Designing a nanobody against excinuclease ABC subunit C

How can a binder cover a surface where greasy isoleucines lie among lysines, glutamines and acidic residues? Burying hydrocarbon is generally favorable, but polar groups that lose their water need new partners. This site, spread over strands, helices and loops, belongs to excinuclease ABC subunit C from Candidatus Giovannonibacteria. All structures and effects here are computed, and none rests on a binding measurement.

Target sequence: MYFVYVLQSQKDGIIHIGSTGNVEKRLLAHNAGKVSYTKHKKPWQLIYREEVRDKHRAFSLERFYKTPQGQSILKKKIESKSQA

Starting nanobody: QVQLVESGGGSVQAGGSLRLSCVASGDTDSIDVLGWFRQAPGKEREGVAALFKVFRNTYYADSVKGRFTVSLDNAKNTVYLQMNSLKPEDTALYYCAAKLSLLGHPFSPGDYDYWGQGTQVTVSA

The predicted pose of the binder on its target:
């Protein structure tokens, strides 16, 4: 079981999209400054997560969400969950 | 195509307040981030505030935190910048901007796709 997740920096609002097998552990690593490309923008807030069947599909979806077409779909998914 | 029109600028004494408005029209559903920027004479354009539409949250430059508030009236496609406790240092041409992507830096002018014409704010001592 894998996940695609979206973080937002509480410092300046910049968005990070990633994939992981364990969202809670990965978020703790980001906020502990253990991830070099995100450590200067900590703390991070988890904005969105989505379960994906396996690691390869999660990585493919992460890359898709970084495209304009993927962001359009991601936005709709986030809006859908916010209304629930 | 997105069009942005700012209003509400003017002159005020230090300690005063102003509310800027920015009316968005056109393909407003494509806007992911609405930003306020400012440029004083001889300085570079700098980010002031940003509102993420889908997350419904806001971010501010350190120089304006606690004094400025951005809000959105979705029904009117209008973003506001409430500026309180104004200082002479806040004197600038204020721009509304729209970013059609969630990625990129919310306070980087180069990451914004559409811009308003600007509205002047002048704060006298």
């Amino acid at each position: 079981m894998y996940f695609v997740y979206v973080l937002q920096s509480q410092k300046d609002g910049i968005i990070h999209i990633g994939s992981t097998g364990n969202v809670e552990k990965r978020l703790l690593a980001h906020n502990a400054g253990k991830v070099s490309y995100t450590k200067h923008k900590k703390p991070w807030q988890l904005i969105y997560r989505e379960e994906v069947r396996d690691k390869h599909r999660a990585f493919s979806l992460e890359r898709f969400y970084k495209t304009p077409q993927g962001q359009s779909i991601l936005k709709k998914k986030i809006e859908s969950k916010s209304q629930a | 195509q997105v069009q942005l029109v700012e209003s509400g600028g003017g002159s005020v004494q230090a300690g005063g307040s102003l509310r800027l408005s920015c009316v968005a029209s056109g393909d407003t559903d494509s806007i992911d981030v609405l930003g306020w920027f400012r440029q004083a004479p001889g300085k570079e354009r700098e980010g002031v505030a940003a509102l993420f539409k889908v997350f419904r949250n806001t971010y501010y430059a350190d120089s304006v935190k606690g004094r400025f508030t951005v809000s959105l009236d979705n029904a009117k496609n209008t973003v506001y910048l409430q500026m309180n406790s104004l200082k002479p240092e806040d004197t600038a041409l204020y721009y509304c901007a729209a970013k059609l992507s969630l990625l990129g830096h919310p306070f980087s002018p180069g990451d914004y796709d559409y811009w308003g014409q600007g509205t002047q704010v002048t704060v006298s001592a």

Residues are numbered sequentially along each chain, without an antibody numbering scheme. Each step makes a change in the nanobody and is compared with the template, the best design up to that point.

Step 1. What does V54→Y do in CDR2? Prediction: Affinity is expected to fall sharply. The template's valine rests against target helix residues K75, I78 and E79, whereas the tyrosine variant yields no reliable model of the complex. The large ring may not fit against the helix. Valine stays.

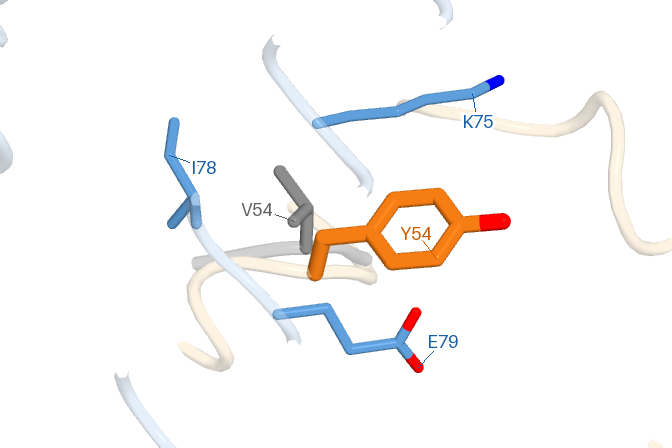
V54→Y beside target K75, I78 and E79, with the old side chain gray, the new one orange and target residues blue. Here and below, any dashes link polar atoms that lie close in one sampled model; the discussion ignores those that don't recur across predictions.

Step 2. How does L102→I fare in CDR3? Prediction: Modelled affinity is essentially unchanged. Both residues hydrogen-bond to target Q71 through their backbone, an interaction that needs no particular side chain. Isoleucine adds contact with target I15 without an evident benefit, and the template keeps leucine.

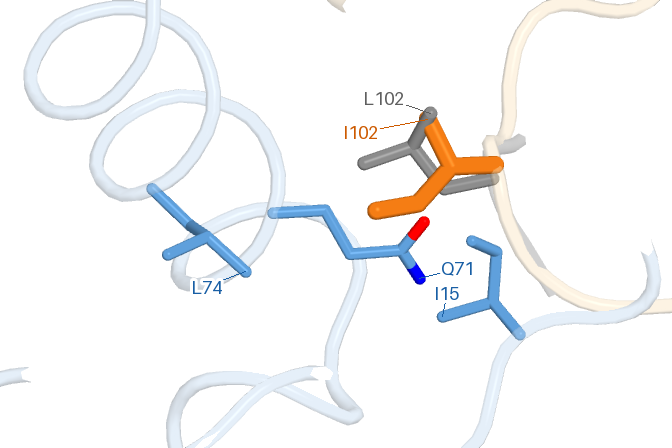
L102→I with target I15, Q71 and L74.

Step 3. What follows from D32→F in CDR1? Prediction: This change is expected to enhance affinity. Aspartate forms a salt bridge with target K75; phenylalanine instead lies against K75 and Q71. Nearby, binder L102 gains contact with target I15, while binder L103 loses Q71. Lysine and glutamine have hydrocarbon stems, and covering them may be worth more than an ion pair competing with water. F32 enters the template.

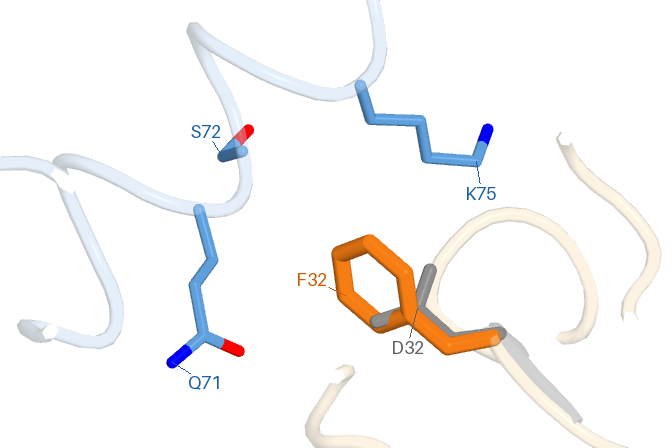
D32→F with target Q71, S72 and K75.

Step 4. What is the effect of F55→D in CDR2? Prediction: Computed affinity decreases. Phenylalanine sits against target I47 and I78, but aspartate only grazes Q8, I47 and S82. A short, charged side chain is probably a poor cover for these isoleucines. The change is dropped.

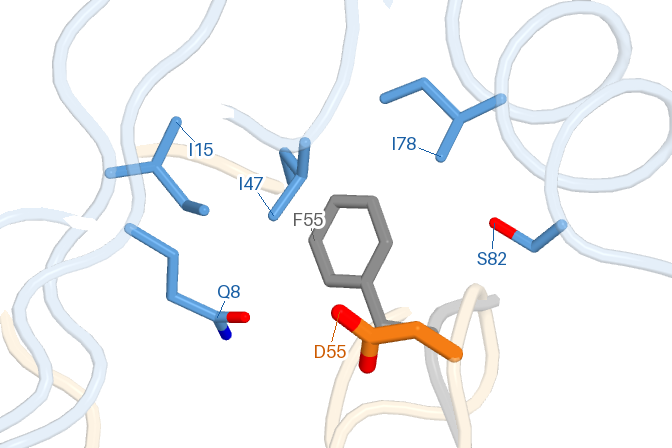
F55→D with target Q8, I15, I47, I78 and S82.

Step 5. How does the design respond to Y59→Q in CDR2? Prediction: The change is expected to reduce affinity. Tyrosine hydrogen-bonds to target Q8 and spreads across Q8, Q10, D12 and G13. Glutamine retains only the D12 and G13 contacts, while binder F52 loses target G13 and binder P106 loses target I14. Although polar, glutamine seems to lack the necessary reach and flat surface. Tyrosine remains.

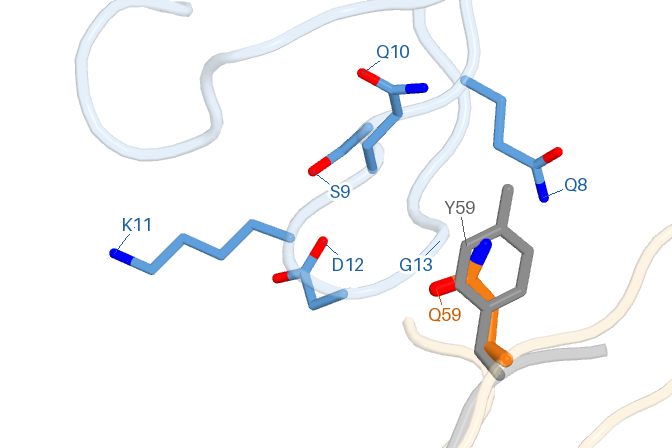
Y59→Q beside the target stretch from Q8 to G13.

Step 6. What happens with S101→Y in CDR3? Prediction: Predicted affinity decreases. Serine's hydrogen bond to target Q71 gives way to a tyrosine bond to the backbone of K66, with the ring against P68 and Q71. Binder Y59 also gains a bond to the backbone of target S9. Despite these additions, the compact serine bond may suit the site better, and it is retained.

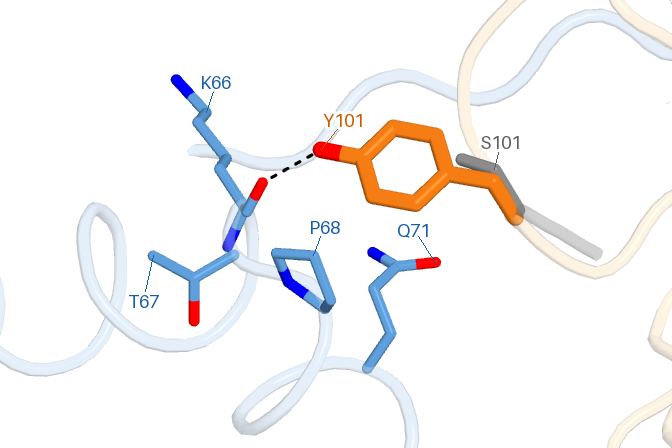
S101→Y with target K66, T67, P68 and Q71.

Step 7. What does G104→D do in CDR3? Prediction: A loss of affinity is expected. Either residue merely brushes target I14, but CDR2 contacts shift. Binder F52 loses target G13, V54 loses target I78 and E79, and F55 picks up target V6 and Y48. Binder K53 also approaches the like-charged target K75. Glycine may permit a loop shape that positions the rest of the interface, and it stays.

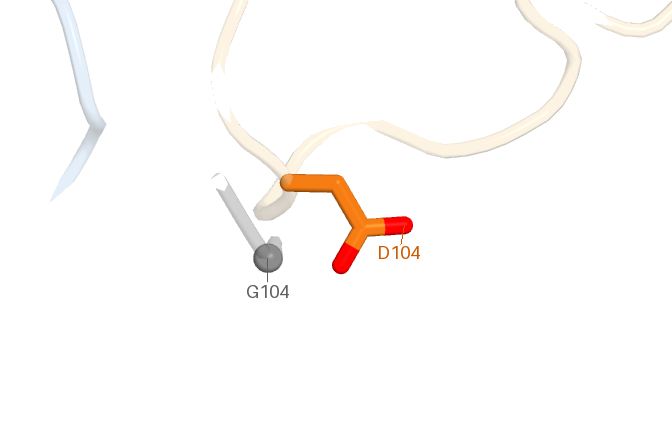
G104→D, with no target residue close enough to be drawn.

Step 8. What comes of P106→R in CDR3? Prediction: Modelled affinity drops steeply. Proline nestles against target G13 and I14, whereas with arginine no dependable binding arrangement emerges. A long, charged side chain may be hard to accommodate so near the target backbone. The template is unchanged.

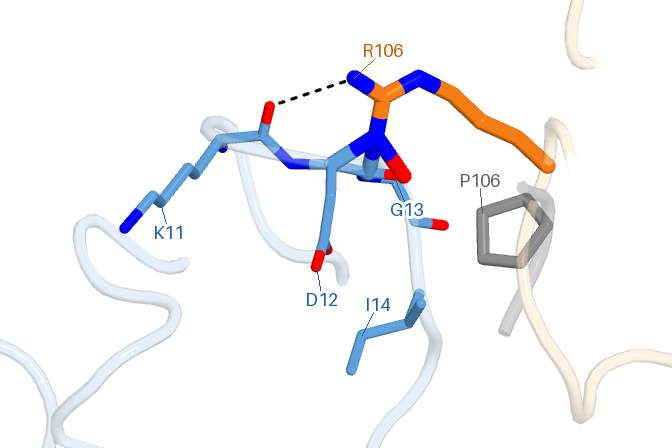
P106→R with target K11, D12, G13 and I14.

Step 9. How does G104→M fare? Prediction: It is expected to reduce affinity greatly. Methionine, like glycine, hardly reaches target I14. Binder S101 loses its hydrogen bond to target Q71, although binder L103 gains contact there and Y59 bonds to the target S9 backbone. Since both a charged and a nonpolar replacement do poorly, the likely need is glycine's small size or backbone freedom. G104 is kept.

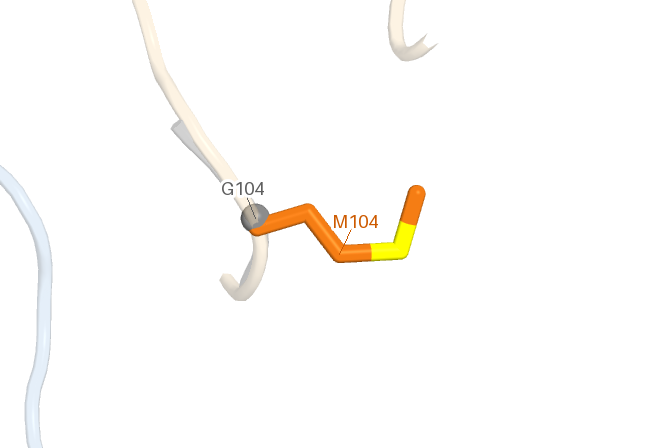
G104→M, with no target residue within drawing range.

Step 10. What is the effect of F32→N? Prediction: Predicted affinity decreases markedly. Asparagine makes only glancing contact with target Q71 and K75, which the ring covers. Binder I31 gains a backbone bond to K75 and F55 reaches target V6, but binder K53 nears K75's positive charge. Binder F52, V54 and Y59 also lose, respectively, contact with target G13, contact with E79 and the bond to Q8. Asparagine apparently offers neither phenylalanine's coverage nor aspartate's ion pair, so F32 stays.

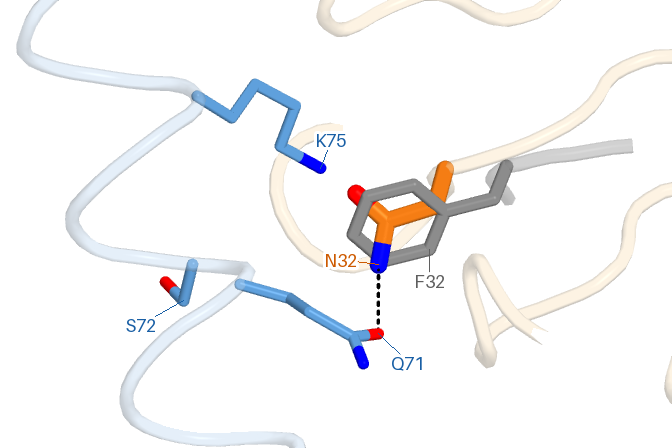
F32→N with target Q71, S72 and K75.

Step 11. What follows from F55→I? Prediction: Predicted affinity increases. Isoleucine keeps the contact with target I47 but gives up I78. Binder Y59 gains a hydrogen bond to the target S9 backbone, while binder L103 and P106 lose target I15 and I14, respectively. These contacts do not clearly explain the gain, though a compact, branched hydrocarbon may fit better here. I55 is carried forward.

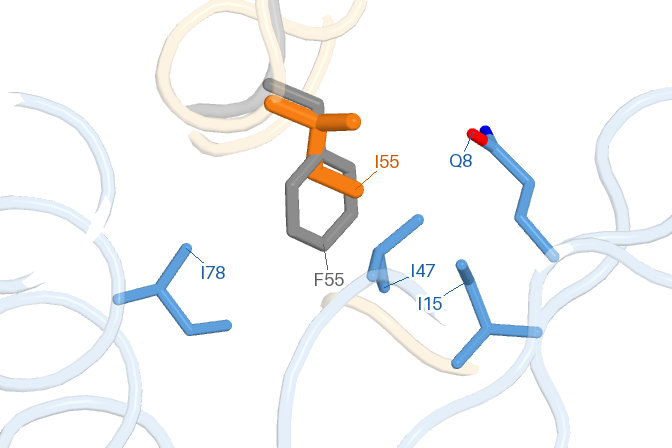
F55→I with target Q8, I15, I47 and I78.

Step 12. What does I55→L do? Prediction: Leucine is expected to reduce affinity. Both isomers touch target I47, so the contacts leave the difference unexplained. Isoleucine branches closer to the backbone, and that shape may matter in addition to hydrophobicity. The template retains I55.

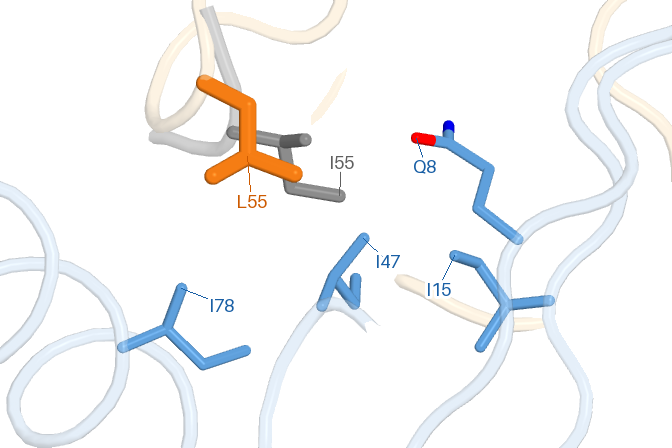
I55→L with target Q8, I15, I47 and I78.

Step 13. How does the design respond to P106→Q? Prediction: A large decrease in affinity is predicted. Glutamine trades proline's contact with target G13 for a hydrogen bond to the D12 backbone. Neighboring binder H105 loses both its bond to D12 and its packing there. As with arginine, a long, flexible side chain may be unsuited to this spot. Proline remains.

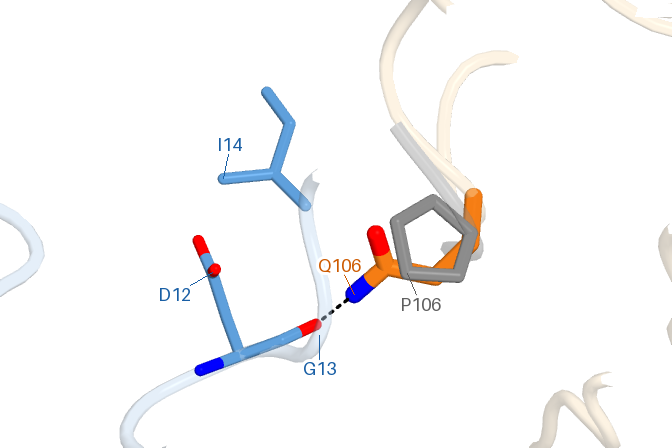
P106→Q with target D12, G13 and I14.

Step 14. What happens with Y59→T? Prediction: Computed affinity declines. Threonine only skims target D12 and G13, giving up tyrosine's broad coverage and its bonds to Q8 and the S9 backbone. New contacts from binder L103 to target I15 and Q71, and from binder P106 to target I14, do not compensate. A hydroxyl on so short a side chain probably cannot reach tyrosine's partners. Y59 is kept.

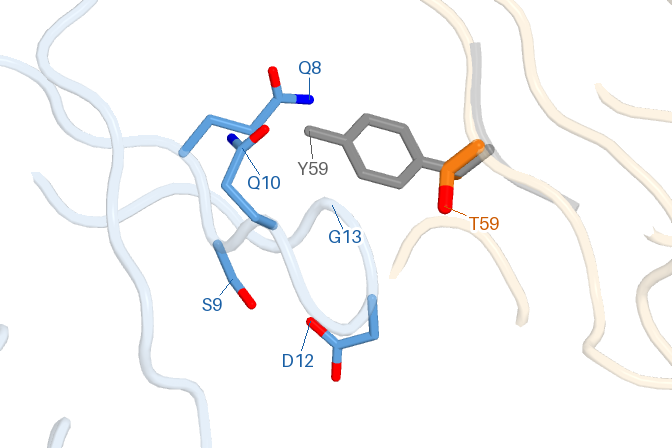
Y59→T with target Q8, S9, Q10, D12 and G13.

Step 15. What comes of P106→T? Prediction: Expected affinity stays about level. Like glutamine, threonine bonds to the target D12 backbone, and binder H105 loses its D12 interactions, so that loss alone cannot explain step 13. Here binder L102 also gains target Q71, and L103 gains target I15. Compactness, which threonine shares with proline, may be what this position requires. The template keeps proline.

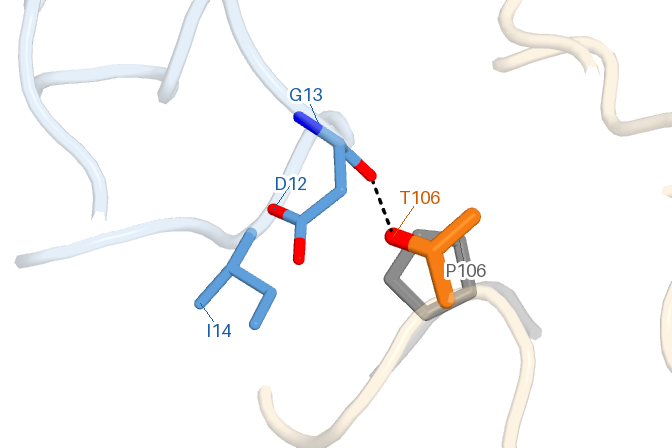
P106→T with target D12, G13 and I14.

Step 16. How does H105→P fare in CDR3? Prediction: The change is expected to enhance affinity. Histidine touches and hydrogen-bonds to target D12, whereas proline settles against I14. Binder L103 regains target I15, and P106 regains I14. Adjacent prolines may stiffen the loop in a shape that covers these isoleucines, outweighing the lost polar bond. P105 joins the template.

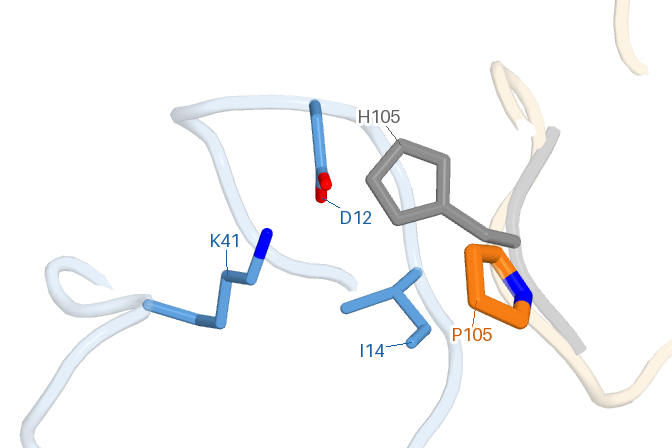
H105→P with target D12, I14 and K41.

Step 17. What is the effect of L103→M in CDR3? Prediction: Modelled affinity decreases. Leucine contacts target I15, I17 and K66; methionine keeps the isoleucines but loses K66. The branched leucine probably fills this space between strand and helix better than a flexible, unbranched chain does. Leucine stays.

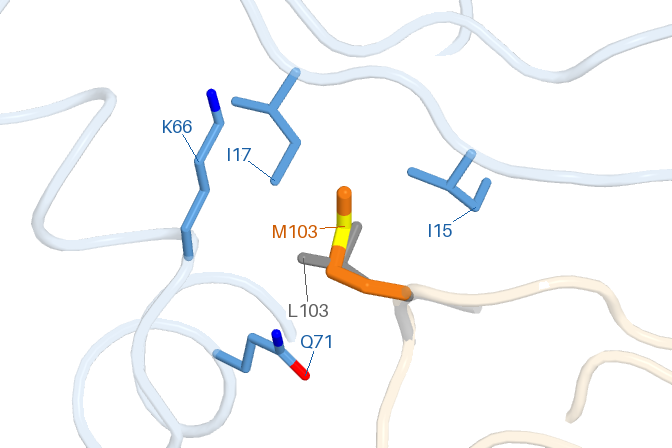
L103→M with target I15, I17, K66 and Q71.

Step 18. What does F52→G do in CDR2? Prediction: Affinity is expected to fall substantially. Phenylalanine covers target G13 and I15, and without its ring no trustworthy complex is modelled. Target G13 has no side chain, so the ring can lie close to the backbone, and removing it probably leaves a gap. F52 is retained.

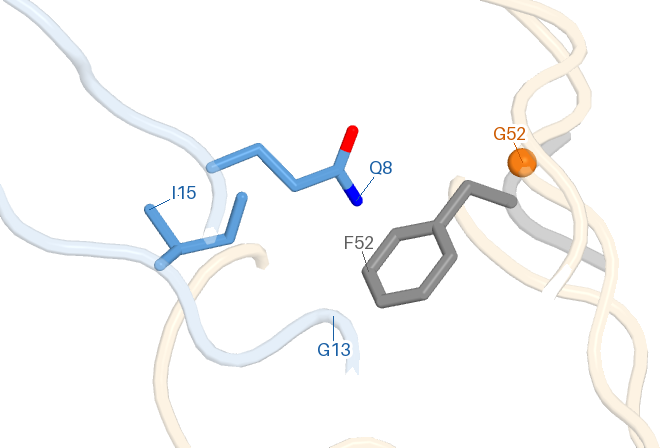
F52→G with target Q8, G13 and I15.

The best design overall is the template from step 16, carrying D32→F/F55→I/H105→P. Its interface is modelled with confidence, and its predicted affinity is far higher than that of the starting nanobody.

Final nanobody: QVQLVESGGGSVQAGGSLRLSCVASGDTDSIFVLGWFRQAPGKEREGVAALFKVIRNTYYADSVKGRFTVSLDNAKNTVYLQMNSLKPEDTALYYCAAKLSLLGPPFSPGDYDYWGQGTQVTVSA

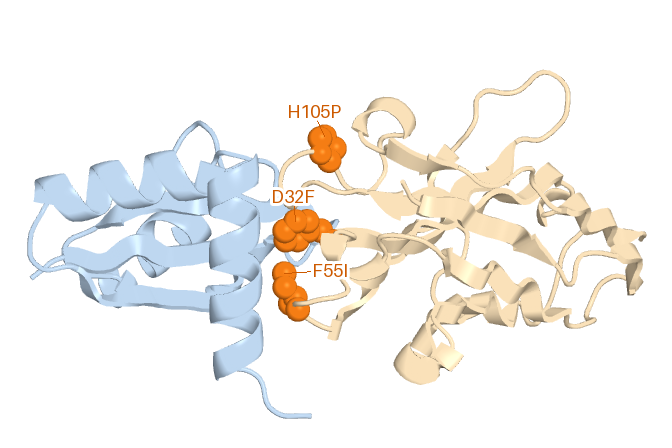
The whole final complex, with the target pale blue, the binder pale orange and side chains that differ from the start as orange spheres.

What does this target want from a binder? The predictions favor closely fitted nonpolar side chains. Binder F32 covers target Q71 and K75, with the small V54 farther along the helix at K75, I78 and E79. On the strands, the preferred binder residues are an aromatic F52 over target G13 and I15, a beta-branched I55 against I47, and a branched L103 against I15, I17 and K66. In CDR3, the models favor glycine at 104, proline at 105 against target I14, and a compact proline or threonine at 106. Position 102 accepts leucine or isoleucine.

Polar interactions complete the modelled interface. Binder Y59 bonds to target Q8 and the S9 backbone while covering the adjoining loop, and the small S101 bonds to target Q71. Binder N57 and the backbone of D29, neither position varied here, bond to target Q8 and K75, respectively.

The predictions argue against bulky rings at binder positions 54 and 101, long polar side chains at 106, added side chains at 104, short polar residues at 32 and 55, and loss of the rings at 52 and 59. Even the conservative changes I55→L and L103→M lower predicted affinity, which suggests that shape matters here alongside hydrophobicity.